# Fitting a minibinder to a Streptomyces HxlR family regulator

How can a small helical protein complement a surface that is both charged and greasy? This site on an HxlR family transcriptional regulator from Streptomyces combines several arginines and lysines with a glutamate and a loop of leucine and proline. Covering it means pairing charges while fitting nonpolar surfaces together.

Target sequence: MVHRRHDPDVCGVTAAIAVIEGKWKTTLLWLLESGPHRPAELRRRVPGLSEKVLTGALREMEADGLVHREVHDVLPPKTVYSLTAFGRELSEALAPLSDWGHRRLERLAEAVPPAS

Starting binder, 93 residues: GKESIKEEIRRLFYELVYARFEEGDSKKGDKIDAELKKLAKKYFKYKKHIEKFEDLLDEVIDFKGDFKNFEDFKDFLMNILEKIFEQAEKLDQ

Predicted structure:
């Protein structure tokens, strides 16, 4: 990853992309839109997501201010992640981008040549 | 017997904690987790205790990042397991 350069020229889109880099963070944001989740619940909803990768992604998202981790004092203790207000702002900003991405997928499906 | 199932739960739970924390082996951990869920249904009389035990299995995943050494993590989780056993045994009278 390129080291951060002079601040006046940093594109806001580039800054936003930096916090959602990786395979799973946009999916985790999307799942957390529906409400708080325990990490194990998130993992069960995402096939192929290992607990090691999930835990790392959630801790990075917490460090970036996107999610909030609570530990409920019950037996057994329960860890729950939820979106912060800042995380919800990012999730909302991604909705038009998701729409654009779906339109791109449609264009690619239309452009696929016949099998030769 | 019931005491042999309880001991098997302890043994596999230790193995789960080790697989998740020390080995970082998600597939092995998932296999042990599934076996523990089967044993819990054989051991615990009440659904609420099965649910507490299954929640504890999830805490191996949820709390892994809060601990820096295996012994402290294991002791934390094993203590919780024993409290769940104690609660279940009081209601089984």
């Amino acid at each position: 990853m390129v080291h951060r350069r002079h601040d006046p020229d940093v594109c806001g889109v580039t800054a936003a992309i930096a916090v959602i880099e990786g395979k799973w963070k946009t999916t985790l944001l999307w799942l957390l839109e529906s409400g708080p989740h325990r990490p194990a619940e998130l993992r069960r909803r995402v096939p192929g997501l290992s607990e090691k990768v999930l835990t790392g992604a959630l801790r990075e998202m917490e460090a970036d201010g996107l999610v909030h981790r609570e530990v409920h004092d019950v037996l057994p203790p329960k860890t729950v992640y939820s979106l912060t207000a800042f995380g919800r702002e990012l999730s909302e900003a991604l909705a038009p981008l998701s729409d654009w991405g779906h339109r791109r997928l449609e264009r690619l499906a239309e452009a696929v040549p016949p099998a030769s | 017997g019931k005491e042999s199932i309880k001991e098997e739960i302890r043994r596999l739970f230790y193995e789960l904690v080790y697989a998740r924390f020390e080995e970082g082996d998600s597939k092995k951990g998932d296999k042990i987790d599934a076996e523990l869920k089967k044993l819990a249904k054989k051991y615990f009389k009440y659904k609420k205790h099965i649910e507490k035990f299954e929640d504890l299995l999830d805490e191996v995943i949820d709390f892994k990042g809060d601990f820096k050494n295996f012994e402290d993590f294991k002791d934390f989780l094993m203590n919780i397991l024993e409290k769940i056993f104690e609660q279940a045994e009081k209601l089984d009278q």

All structures and outcomes here are computed predictions of binding, not measurements. Each design is compared with the parent sequence, the best so far. Residues belong to the binder unless marked as the target's.

## Design 1: I80W

What does tryptophan do in helix 4?

Result: It is expected to reduce affinity. I80 packs against target P76 and P77. W80 also reaches target L75, but I84 loses that contact, suggesting that the bulky ring displaces its neighbor.

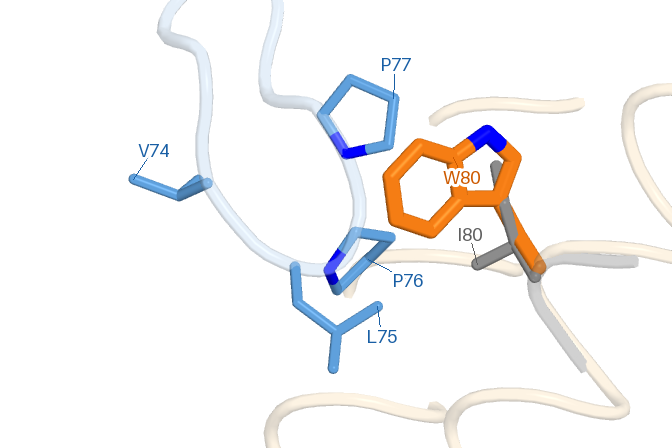
I80W beside target L75, P76 and P77, with the old side chain gray, the new orange and target residues blue. Here and below, any dashes link polar atoms that lie close in one sampled model; a bond that most other predictions lack is treated as absent in the text.

## Design 2: D58Q, I61L, Q87M

How do these mutations in helices 3 and 4 fare?

Result: Predicted affinity falls sharply, and no reliable pose emerges. In the parent, D58 pairs with target R38 and R44, I61 packs against target E51, and Q87 grazes target L75. Losing the acid may matter, but no mutation is isolated.

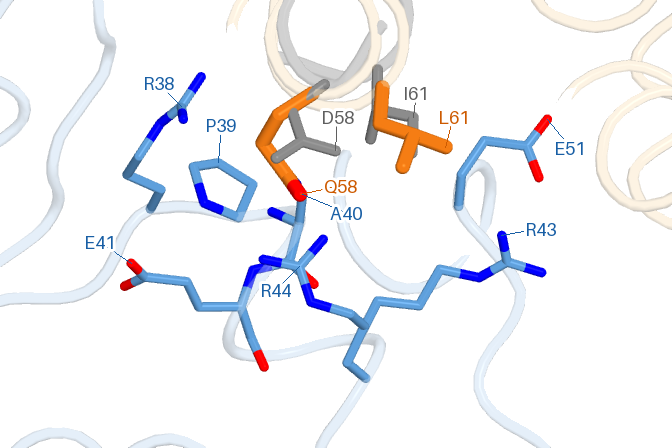
D58Q and I61L overlaid on the earlier pose, near target R38, R44 and E51.

## Design 3: L56Y, I61Q

What follows from two more polar residues in helix 3?

Result: The pair is expected to reduce affinity. Packing by L56 on target P76 and I61 on target E51 may be disturbed, though the new pose is too uncertain to tell.

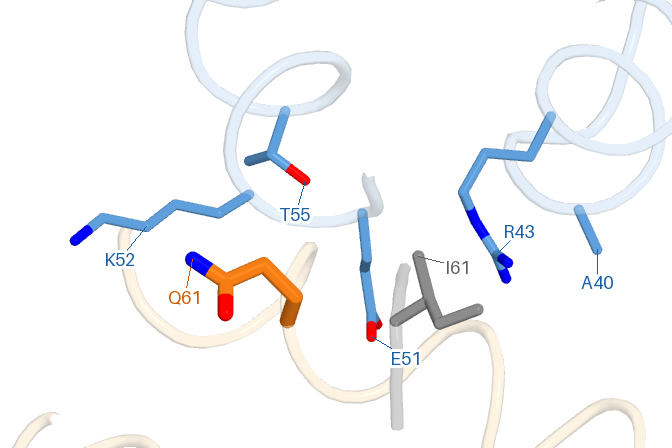
I61Q near target A40, R43 and E51.

## Design 4: K45R

Does the choice of basic residue matter in this loop?

Result: Expected affinity is essentially unchanged. Neither side chain steadily touches the target, and the parent stays.

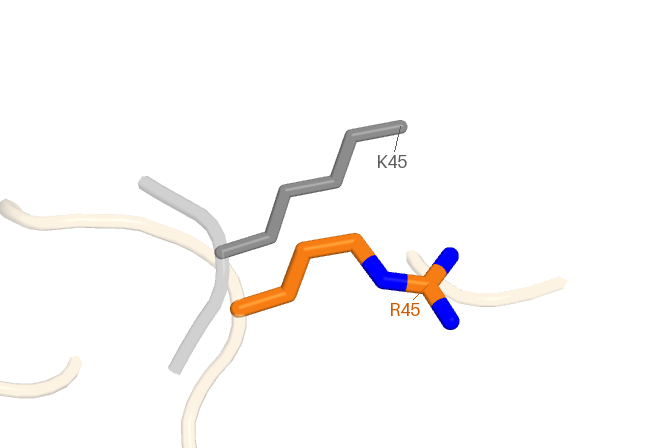
K45R, with no target residue close enough to draw.

## Design 5: E59K, F63A

What if helix 3 has a charge reversed and a ring removed?

Result: A large loss of affinity is predicted, without a dependable pose. E59 pairs with target R38, which lysine could repel. F63 covers target V71 and P77, a surface alanine would struggle to fill. Either could contribute.

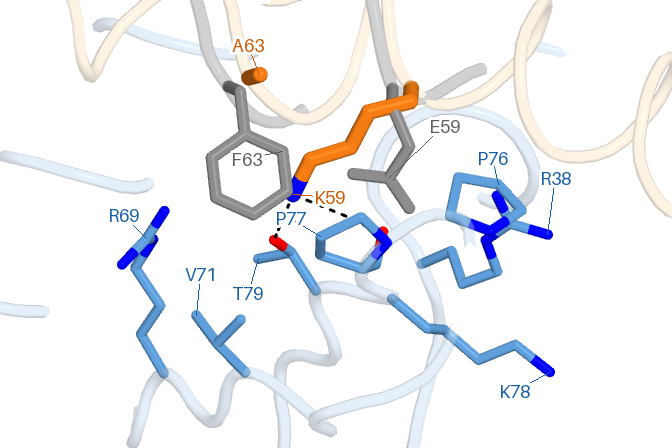
E59K and F63A near target R38, V71 and P77.

## Design 6: R20M, L56Q, D58W

How do these mutations in helices 1 and 3 combine?

Result: They are expected to reduce affinity greatly, and placement becomes uncertain. Neutral replacements cannot reproduce the salt bridges from R20 to target E51 or D58 to target R38 and R44. Glutamine also offers target P76 a more polar partner.

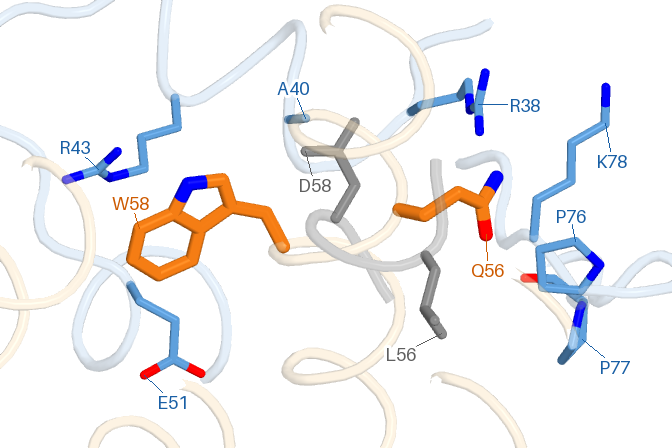
D58W and L56Q near target R38, R43 and P76.

## Design 7: R20K, D30P

What happens with lysine in helix 1 and proline in helix 2?

Result: Modelled affinity drops steeply, with no trustworthy pose. Lysine keeps the charge that R20 offers target E51. Proline removes D30's salt bridge to target R43 and may distort the helix, although the effects are not separated.

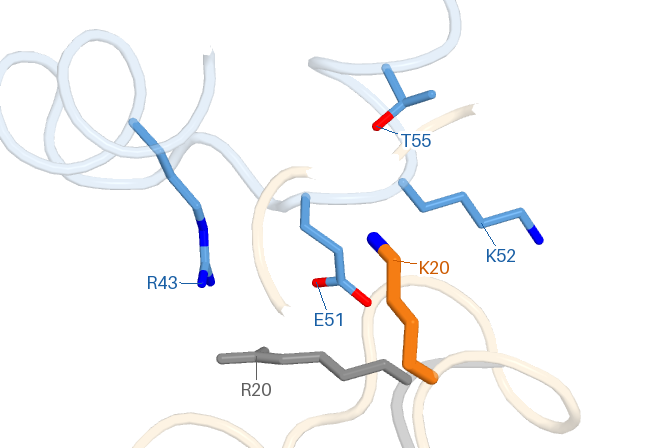
R20K overlaid on the earlier pose, near target R43 and E51.

## Design 8: E3M, K64L, K83Q

What comes of neutralizing two loop positions and one in helix 4?

Result: This is expected to enhance affinity, and it becomes the parent. L64 packs against target E51 in place of lysine's salt bridge, while G65 gains a backbone hydrogen bond to target R59. Position 83 still touches target L75, and position 3 makes no steady contact. The loop may sit better, but the three mutations share the credit.

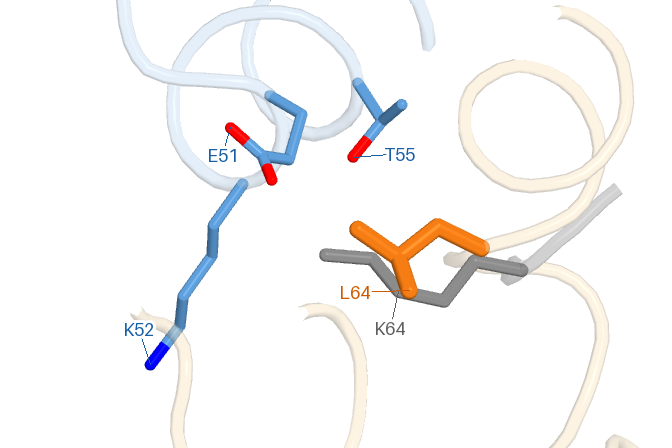
K64L beside target E51, K52 and T55.

## Design 9: Q87L

How does leucine fare here in helix 4?

Result: Predicted affinity is much lower, and the pose is unreliable. Q87 only brushes target L75, so its contacts do not explain the loss.

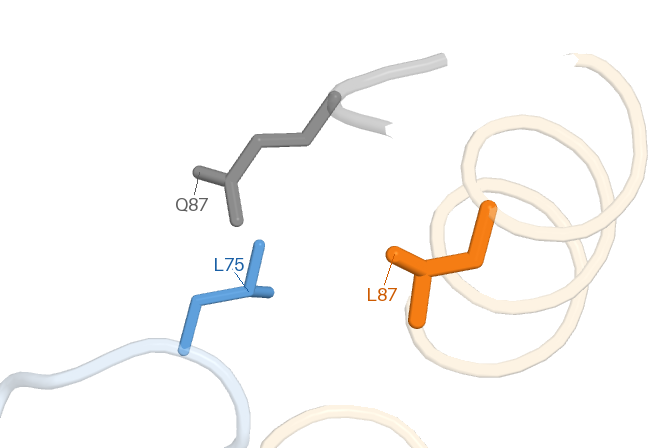
Q87L overlaid on the earlier pose, near target L75.

## Design 10: D62E

What does one extra methylene do in helix 3?

Result: It is expected to reduce affinity substantially. D62 pairs with target R38 and hydrogen-bonds to the backbone of target A40. E62 instead reaches target R59, R69 and Y81. D58 also loses its bridge to target R38, and G65 its bond to target R59. Length apparently matters even when charge is preserved.

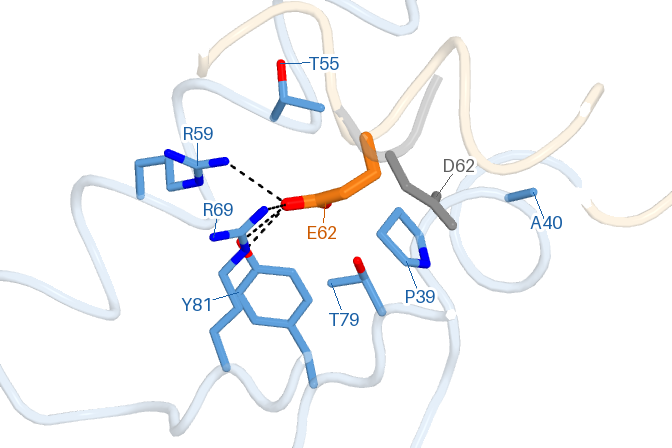
D62E among target A40, R59, R69 and Y81.

## Design 11: K47P, Q87L

What if that leucine at 87 comes with proline in helix 3?

Result: Together they are expected to enhance affinity, and both are carried forward. Position 47 has no steady target contact, and L87 merely skims target L75. K52 stops packing on target P76, and E59 loses a hydrogen bond to target T79's backbone. These contacts explain neither the gain nor the contrast with Q87L alone.

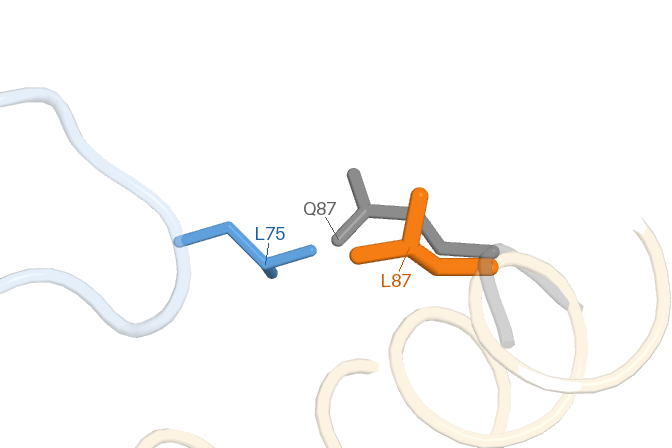
Q87L beside target L75.

## Design 12: K52R, Q83Y

How are larger residues in helices 3 and 4 received?

Result: Expected affinity falls markedly. Both pack on target L75, but K52's hydrogen bond to that backbone disappears. Despite gains elsewhere, L56 and I80 lose target P76, and F63 loses target V71. The added bulk may push the loop away.

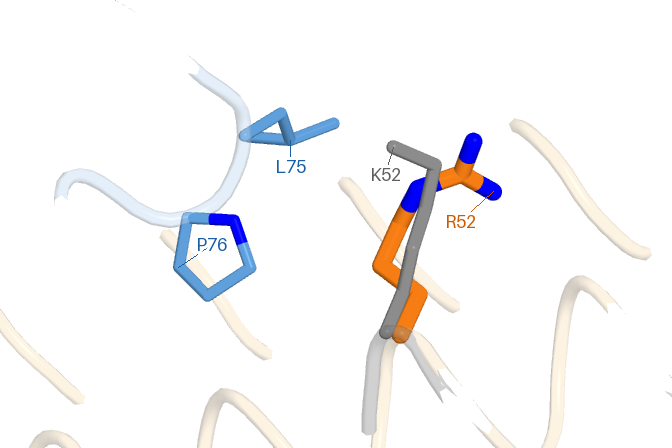
K52R beside target L75 and P76.

## Design 13: R20K, D58V, I84E

What is the combined effect across helices 1, 3 and 4?

Result: The set is expected to reduce affinity. K20 still pairs with target E51, but V58 trades salt bridges for packing, and E84 leaves target L75. The pose shifts, separating S26 from target E51 and D30 from target R43. The new packing apparently cannot compensate.

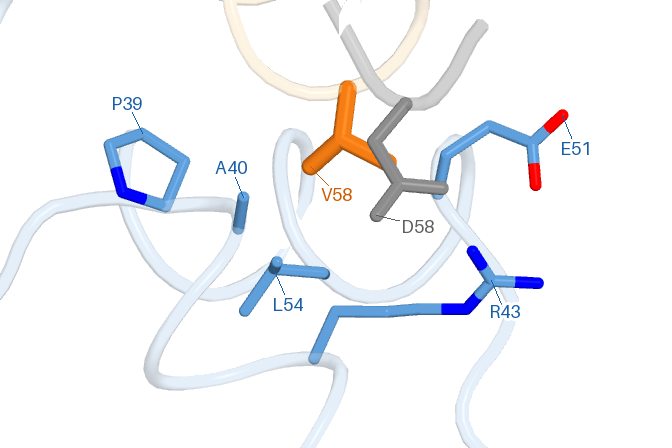
D58V near target P39, A40, R43 and E51, with the old binder overlaid on the new pose.

## Design 14: E59S

What does a small, neutral residue do in helix 3?

Result: Serine is expected to enhance affinity and joins the parent sequence. Hydrogen bonds to target R38 and target P77's backbone replace glutamate's salt bridge and packing. D58 loses its bridge to target R38, but I61 gains target P39 and D62 bonds to target T79's backbone. The shorter side chain probably lets the helix settle closer.

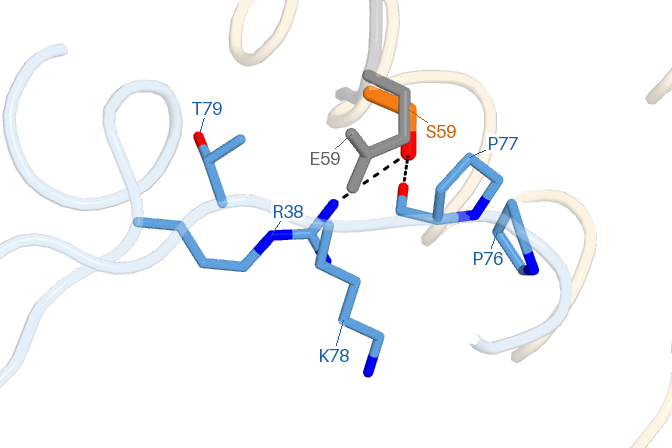
E59S near target R38, P77 and T79.

## Design 15: K52L, L56F

How does this hydrophobic pair in helix 3 fare?

Result: Predicted affinity holds about level, so the parent stays. Both pack on target P76, but the hydrogen bond to target L75 goes, as does packing by D62, F76 and I80. Gains and losses may cancel.

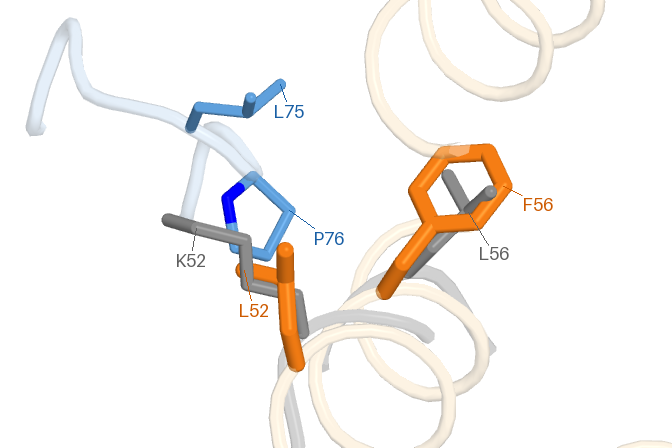
K52L and L56F beside target L75 and P76.

## Design 16: R20K, D58M, D62F

What follows from lysine in helix 1 and two nonpolar residues in helix 3?

Result: A severe drop in affinity is predicted. K20 retains its bridge to target E51, but those from D58 to target R44 and D62 to target R38 vanish. F62 packs on target P39, L54 and T55 in a shifted pose that also costs S26 and D30 their polar contacts. The missing acids are plausible causes.

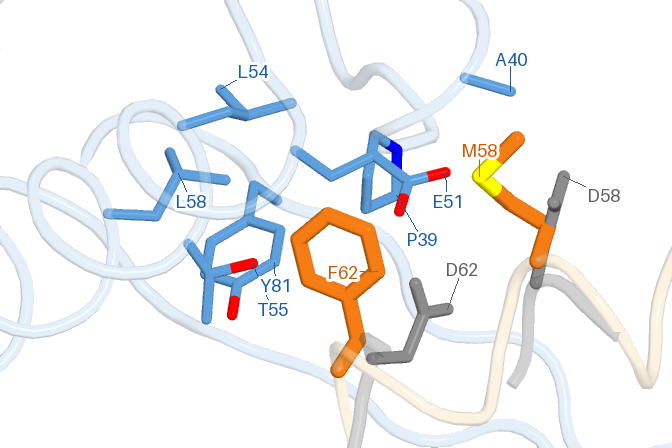
D62F and D58M near target P39, A40, L54 and T55, with the old binder overlaid on the new pose.

## What this target wants

Design 14 is the best overall, with a confidently modelled interface and far higher predicted affinity than the start. It carries E3M, K47P, E59S, K64L, K83Q and Q87L.

Final sequence: GKMSIKEEIRRLFYELVYARFEEGDSKKGDKIDAELKKLAKKYFKYPKHIEKFEDLLDSVIDFLGDFKNFEDFKDFLMNILEQIFELAEKLDQ

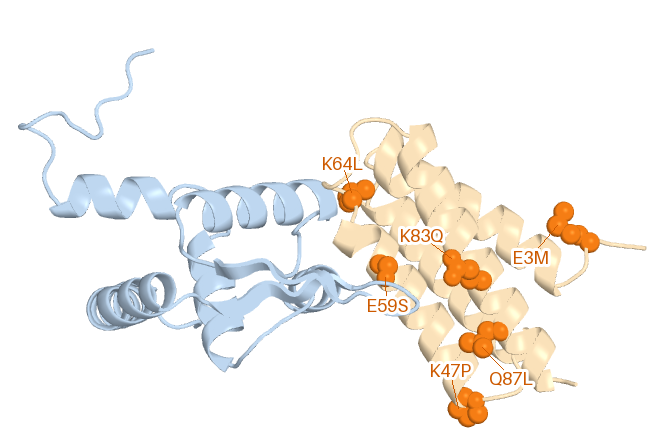
The final complex, with the target pale blue, the binder pale orange and mutated side chains as orange spheres.

The predictions favor aspartates at 30, 55, 58, 62 and 66 facing the target's basic residues, with R20 and S26 meeting target E51. The evidence is most direct at 62, where even glutamate fares poorly, and at 59, where small, hydrogen-bonding serine beats an acid.

They also favor nonpolar packing: L56, F63, I80 and I84 against target V71 and the L75–P77 loop, and I61 and L64 beside target E51. Changes to avoid include tryptophan at 80, the K52R and Q83Y pair, leucine at 87 without P47, and combinations that strip the acids from 30, 58 or 62.